Recognition of a Mytilus galaxin-like repeat protein by a helical minibinder

The target is a galaxin-like repeats domain-containing protein from Mytilus, possibly represented here by a single domain, and the binder is a 67-residue minibinder.

Target sequence: MDKCKGAIAFSFFLLLCTPLIQQSEAAVCGTRWYNPSFKTCCNGVLNTFRQRGCCGTVAYNPDFKTCCNGVLNTFKQRGCCGTVAYNPDFKTCCNGVLNTFKQRACCGTVAYNPSFKRCCHGVFC

Starting design: SRRELRDAARQYRKRRRYYLRMIARTGRKIAAAGGEDPHLQNDYAQDVQEVREARRHYLQRRRGILN

The two are predicted to dock like this:
């Protein structure tokens, strides 16, 4: 069934049907024309492939990568420590500093176990 | 740790499996279109690149965990 072909042509209706006949999808990325069915615009930068997310100017698949503060990390992780994606099951973020061991608390930028040390205003006491 | 290594490997296998599936799907579309659609060719190339990048980044990640 050819519903678009059967429609009564008027200038507005021809414009609506033109994308299906010539180029069905059109958008602008910065100053460049592109088809969003095949490419992705991220912050004015045209990426040559279609992806669901933007990290700064870079298109990416968020199922498999992580954007932390505009920096694309190539692994899917549950946490961000500054610009670095990490898994909090194995590491600890303390005030933007990534500690390479899992610990339960932060003293300033240092991860520690509060069962064995005491923290006083960001310094071990 | 061994848990970190297992998690990294699991993530890599999941990502690889996904893109290998996409490569197979896009390959069938290319065959159906007679091999001439440049958008399908670009999609195929991108999915192949994703598999290569996943392996490279996994090996780098594994090296970092072991060190």
């Amino acid at each position: 069934m050819d519903k678009c072909k059967g429609a009564i042509a008027f200038s507005f209706f021809l414009l609506l049907c033109t994308p299906l006949i010539q180029q069905s999808e059109a958008a602008v990325c910065g100053t460049r024309w592109y088809n969003p069915s095949f490419k992705t615009c991220c912050n004015g930068v045209l990426n040559t492939f279609r992806q669901r997310g933007c990290c700064g100017t870079v298109a990416y698949n968020p199922d498999f990568k992580t954007c932390c503060n505009g920096v694309l990390n190539t692994f899917k992780q549950r946490g961000c420590c500054g610009t670095v994606a990490y898994n909090p099951d194995f590491k600890t973020c303390c005030n933007g500093v990534l500690n390479t061991f899992k610990q339960r608390a932060c003293c300033g930028t240092v991860a520690y176990n509060p069962s064995f040390k005491r923290c006083c205003h960001g310094v071990f006491c | 740790s061994r848990r970190e290594l297992r998690d990294a490997a699991r993530q890599y296998r999941k990502r690889r499996r996904y893109y290998l599936r996409m490569i197979a799907r896009t390959g069938r579309k290319i065959a159906a279109a007679g091999g001439e659609d440049p958008h399908l060719q670009n999609d195929y190339a991108q999915d192949v690149q994703e598999v290569r990048e996943a392996r490279r980044h996994y090996l780098q990640r594994r090296r970092g965990i072991l060190n």

Every structure and outcome here is computed rather than measured, with effects on binding inferred from assessments of the modelled interfaces.

The starting design lays two helices across a series of phenylalanine-bearing target loops. On helix 1, Arg3, Glu4 and Asp7 gather around target Phe90, while Arg15, Tyr18 and Tyr19 meet target Phe64. Gln11 and Arg15 hydrogen-bond to the target backbone at Lys76 and Thr74, respectively, and Tyr19 to target Asn61.

On helix 2, His39 rests against target Phe38, Gln46 against Phe49, His57 against Thr74 and Phe75, and Arg61 against Phe75. Asn42 hydrogen-bonds to the backbone of target Thr48, and Glu50 and Glu53 form salt bridges with target Lys65. This design is the first baseline, the best design so far, from which each candidate is made and against which it is judged. All mutations are in the binder.

1. Y19E with Y58W gives a large predicted loss. On helix 1, glutamate removes the ring that meets target Phe64 and the hydroxyl available to target Asn61; on helix 2, tryptophan enlarges a residue that only grazes target Phe75. The candidate cannot be placed reliably on the target. Losing Tyr19 is the likelier cause, but the two effects are not separated.

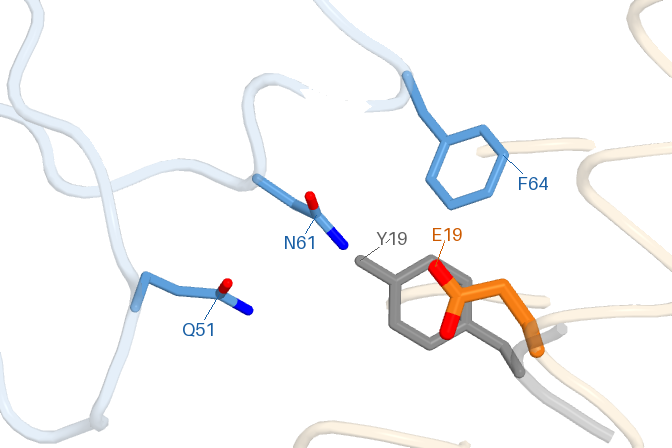
Y19E beside target Gln51, Asn61 and Phe64, with the old side chain in gray, the new one in orange and target residues in blue. The close-ups each come from a single predicted structure, whose polar contacts are dashed; a bond that most other predictions lack is treated as absent in the text.

2. E4A is predicted to weaken binding. Glu4, near the start of helix 1, lies against target Phe90, and alanine lacks both its reach and its charge. Alanine generally suits helices, so a lost side-chain interaction seems more likely than a damaged fold, although the new complex is too uncertain to show this.

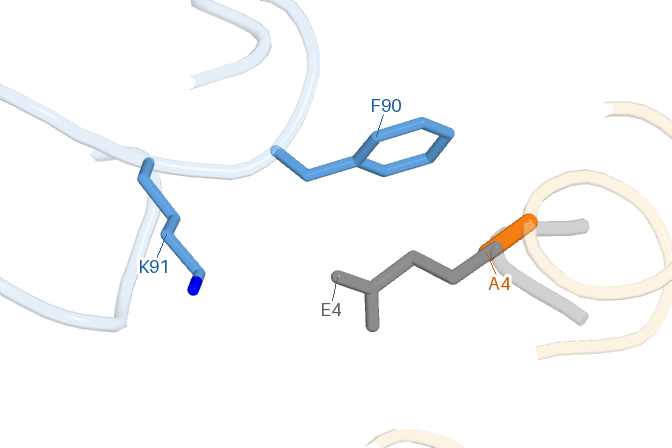
E4A with target Phe90 and Lys91.

3. The candidate carrying H39F and E50Q underperforms greatly in silico. These helix 2 mutations replace the polar ring beside target Phe38 with a hydrophobic one and neutralize a salt-bridge partner of target Lys65. No dependable binding geometry emerges, and either change could be responsible.

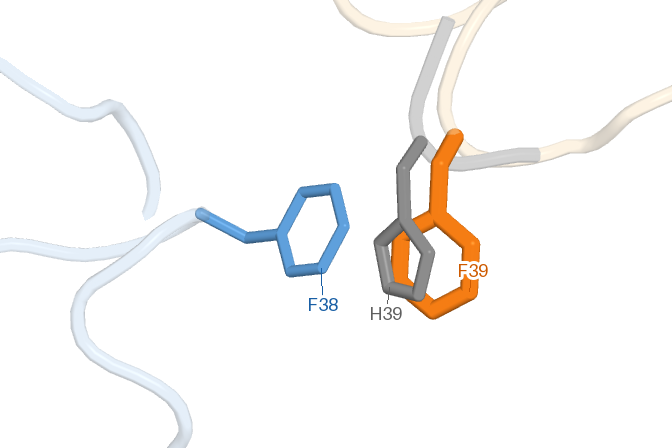
H39F with target Phe38.

4. R15W is expected to reduce affinity sharply. Arg15 does two jobs on helix 1, lying against target Phe64 while hydrogen-bonding to the backbone of target Thr74. A rigid indole probably cannot reproduce that combination of flexible stem and polar tip, though the model leaves its contacts unresolved.

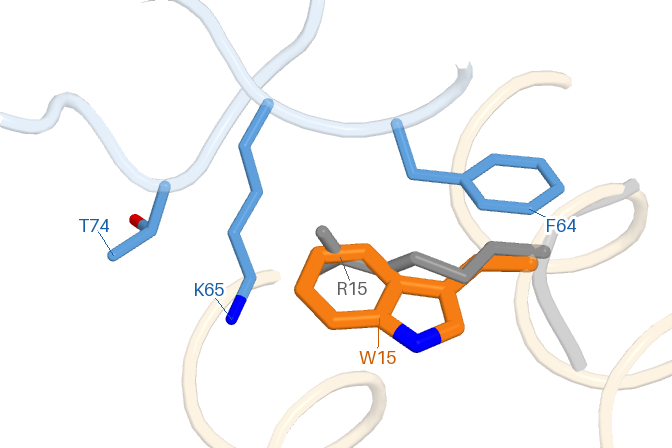
R15W overlaid on the baseline's pose, with target Phe64, Lys65 and Thr74.

5. With R15V and R61T, the binder is predicted to bind far more weakly. Short, β-branched residues replace the arginines that reach target Phe64 and Thr74 from helix 1 and target Phe75 from helix 2. Lost reach and poorer helix propensity are both plausible causes, but the uncertain complex cannot apportion the loss.

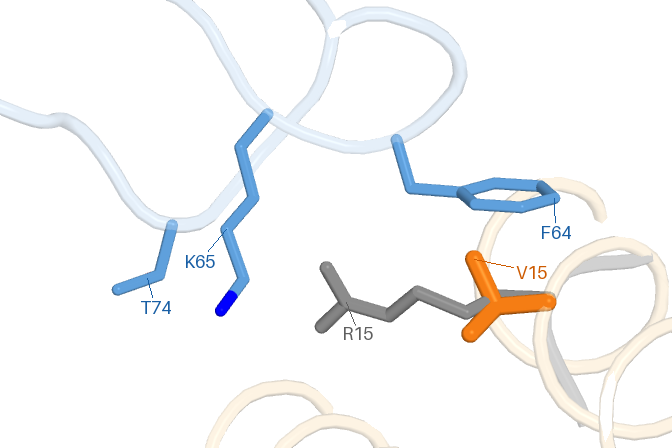
R15V superposed on the baseline's pose, with target Phe64, Lys65 and Thr74.

6. Y18W produces a large predicted loss. Tyr18 is part of the helix 1 cluster around target Phe64, and with tryptophan there the binder finds no convincing placement. Aromatic character alone appears insufficient; the size of the tyrosine ring or its hydroxyl may matter.

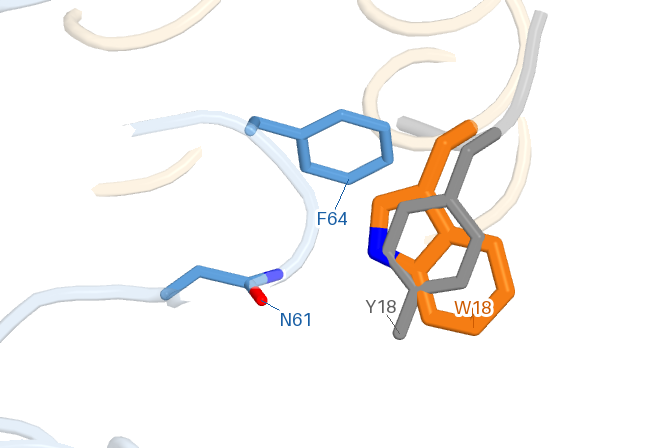
Y18W with target Asn61 and Phe64.

7. E4S underperforms in silico. Where glutamate sits against target Phe90, serine only brushes the ring. As with alanine, a short side chain seems unable to supply what glutamate offers at this end of helix 1, even when it is polar.

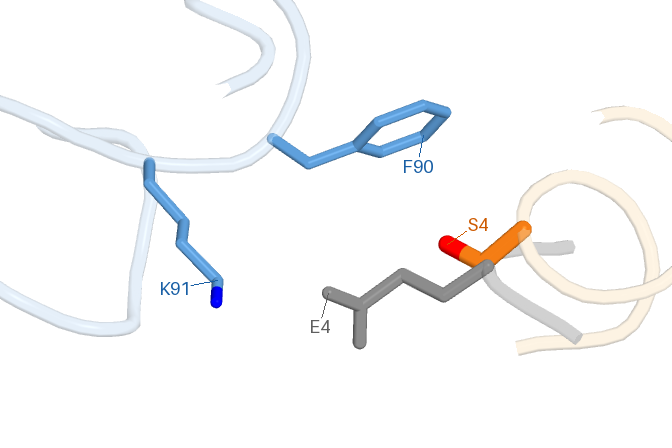
E4S with target Phe90 and Lys91.

8. Together, Q11T and H39K are predicted to weaken binding. Threonine may be too short to keep the hydrogen bond from helix 1 to the backbone of target Lys76, and lysine replaces the helix 2 ring beside target Phe38 with a flexible cation. The new contacts are indeterminate, as is each mutation's share of the loss.

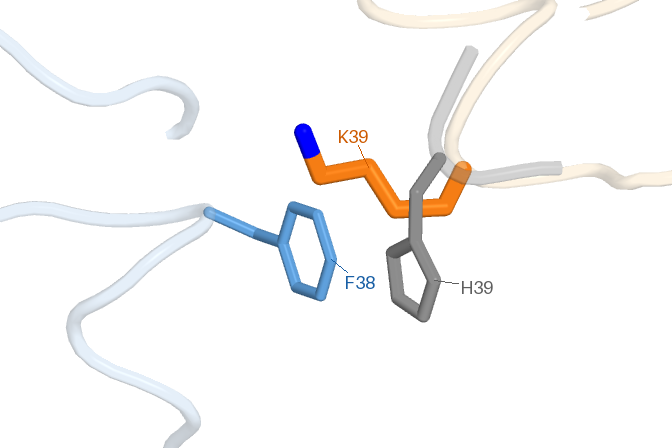
H39K with target Phe38.

9. E4V is expected to reduce affinity. Valine keeps the contact that glutamate makes with target Phe90, so the contacts do not explain the result. Taken with alanine and serine, it suggests that this helix 1 position benefits from glutamate's charge or length.

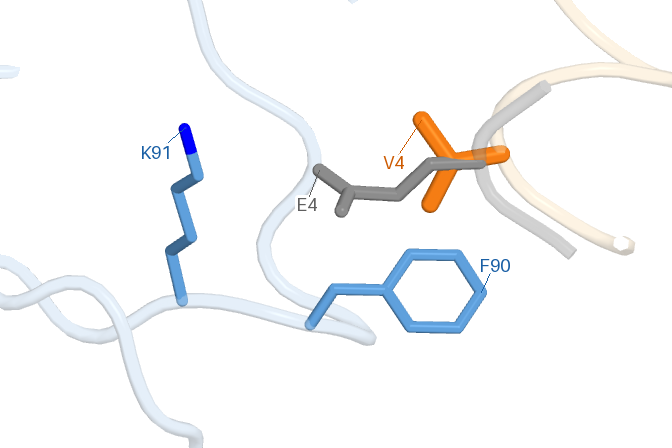
E4V with target Phe90 and Lys91.

10. M22Q with D47N yields a predicted gain. Position 22 on helix 1 has no persistent target contact before or after. On helix 2, Asn47 lightly touches target Phe49, where Asp47 had no steady partner, and binder Glu50 gives up its salt bridge with target Lys65 and settles against Phe49. Removing a charge may ease the approach to this ring, but neither mutation is tested alone. Both enter the baseline.

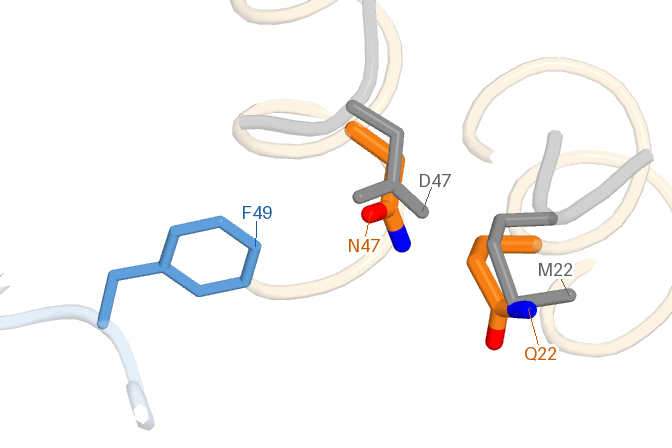
D47N and M22Q, shown with target Phe49.

11. R61K is predicted to weaken binding substantially. Arg61, late in helix 2, lies against target Phe75, and the lysine candidate has no well-defined bound arrangement. Since the positive charge is conserved, the result points to arginine's longer reach or its flat guanidinium group, which is well suited to aromatic faces.

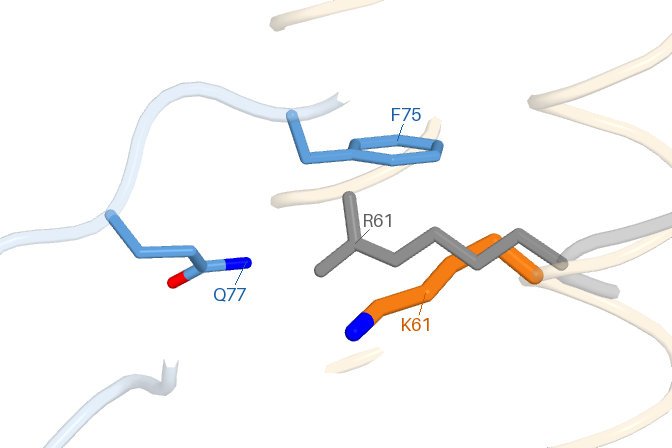
R61K with target Phe75 and Gln77.

12. Combining E4F and E53D brings a large predicted loss. A bulky ring replaces the helix 1 glutamate at target Phe90, and the helix 2 acid paired with target Lys65 becomes shorter. The modelled complex is unreliable. Earlier losses at position 4 cast suspicion on E4F, but this pair does not isolate it.

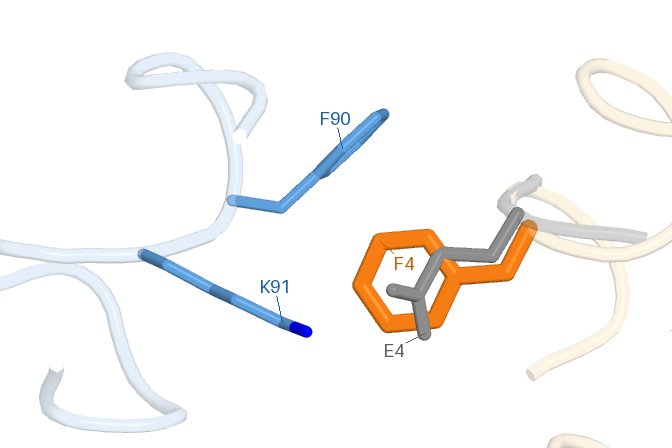
E4F overlaid on the baseline's pose, with target Phe90 and Lys91.

13. The candidate with E4P and D43E is predicted to bind more weakly. Proline still meets target Phe90 but lacks the charge and constrains the helix 1 backbone. On helix 2, Glu43 fails to keep the contact that Asp43 makes with target Phe38 in the baseline, and Glu50 leaves target Phe49. Either mutation could contribute.

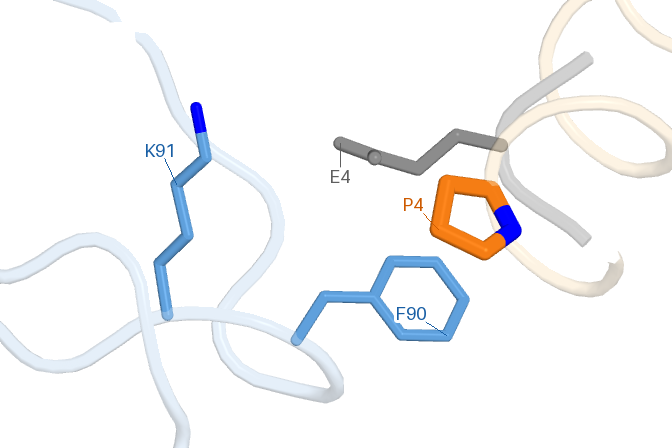
E4P with target Phe90 and Lys91.

14. K14H underperforms in silico. On helix 1, histidine makes fuller contact with target Phe64, which lysine only skims, but binder Glu50 loses its contact with target Phe49. A closer fit on one helix may come at the expense of the other's seating.

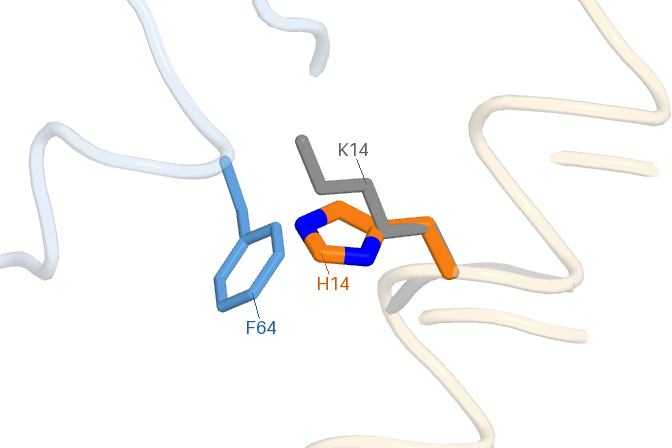
K14H with target Phe64, the baseline binder overlaid on the candidate's pose.

15. D43F and R61E together are expected to reduce affinity greatly. Both lie on helix 2: one puts a large ring in place of the small acid at target Phe38, and the other reverses the charge at target Phe75. No trustworthy placement results. Given R61K, losing arginine could suffice, leaving the effect of D43F unknown.

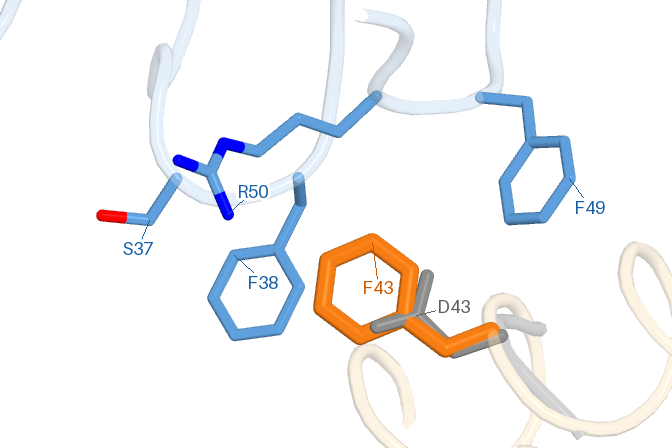
D43F superposed on the baseline's pose, with target Ser37, Phe38, Phe49 and Arg50.

16. H39D is predicted to strengthen binding. Aspartate keeps histidine's contact with target Phe38, binder Leu40 joins it there, and Asn47 now rests fully against target Phe49. A smaller side chain may let the start of helix 2 sit closer, and its negative charge may suit this basic target. Both readings fit the losses with phenylalanine and lysine here, though those came with second mutations. H39D joins the baseline.

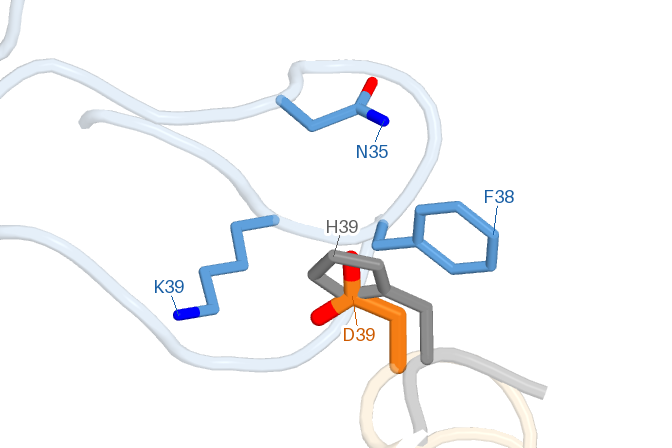
H39D with target Asn35, Phe38 and Lys39.

17. E53D on its own outperforms the baseline in silico. By this stage Glu53 on helix 2 no longer holds a steady target contact, and aspartate makes none either. The changes lie elsewhere: binder Glu4 gains a salt bridge with target Lys91, and Gln11 meets target Phe75 as His57 releases it. The effect seems indirect, perhaps a shift in seating. It also points toward E4F as the liability in candidate 12, although the baselines differ. E53D is kept.

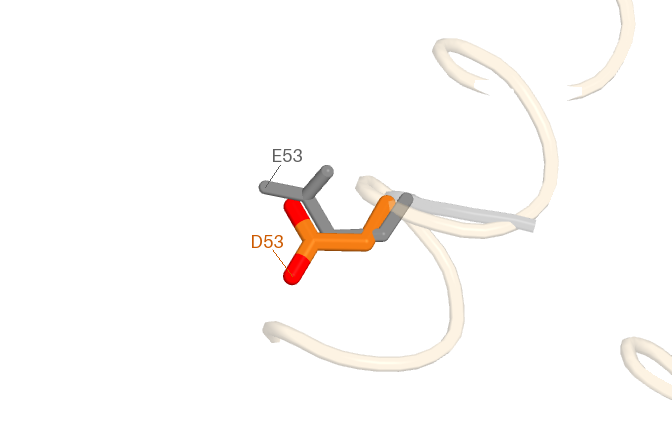
E53D, with no target residue near enough to be drawn.

The best design is candidate 17, which carries M22Q, H39D, D47N and E53D. Its interface is modelled with confidence, and it is predicted to bind far more tightly than the starting design.

Final design: SRRELRDAARQYRKRRRYYLRQIARTGRKIAAAGGEDPDLQNDYAQNVQEVRDARRHYLQRRRGILN

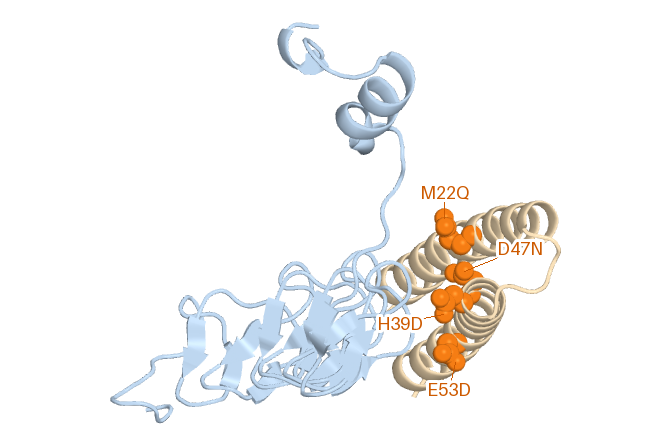
The final complex, with the target in pale blue, the binder in pale orange and the side chains that differ from the start as orange spheres.

The predictions favor a binder that covers the target's loop phenylalanines, often with polar side chains, and adds hydrogen bonds alongside them. On helix 1, this means Arg15, Tyr18 and Tyr19 around target Phe64, with Lys14 beside them. Arginine is preferred at 15 despite the nearby like charge of target Lys65. Glutamate is favored at 4, where it shares target Phe90 with Arg3 and can pair with target Lys91. Binder Gln11, Arg15 and Asn42 supply hydrogen bonds to the target backbone, and Tyr19 one to target Asn61.

On helix 2, the models favor a small acid at 39, with Leu40, against target Phe38; Gln46, a neutral Asn47 and Glu50 against target Phe49; and arginine at 61 against target Phe75. Aspartate suits position 53, and the starting salt bridges to target Lys65 appear dispensable.

The predictions argue against replacing Glu4, putting tryptophan at 15 or 18 or histidine at 14, and treating lysine as equivalent to Arg61. No candidate that introduces an aromatic side chain improves on its baseline, despite the target's many rings. The predicted gains come from modest polar substitutions that leave the key arginines and tyrosines in place.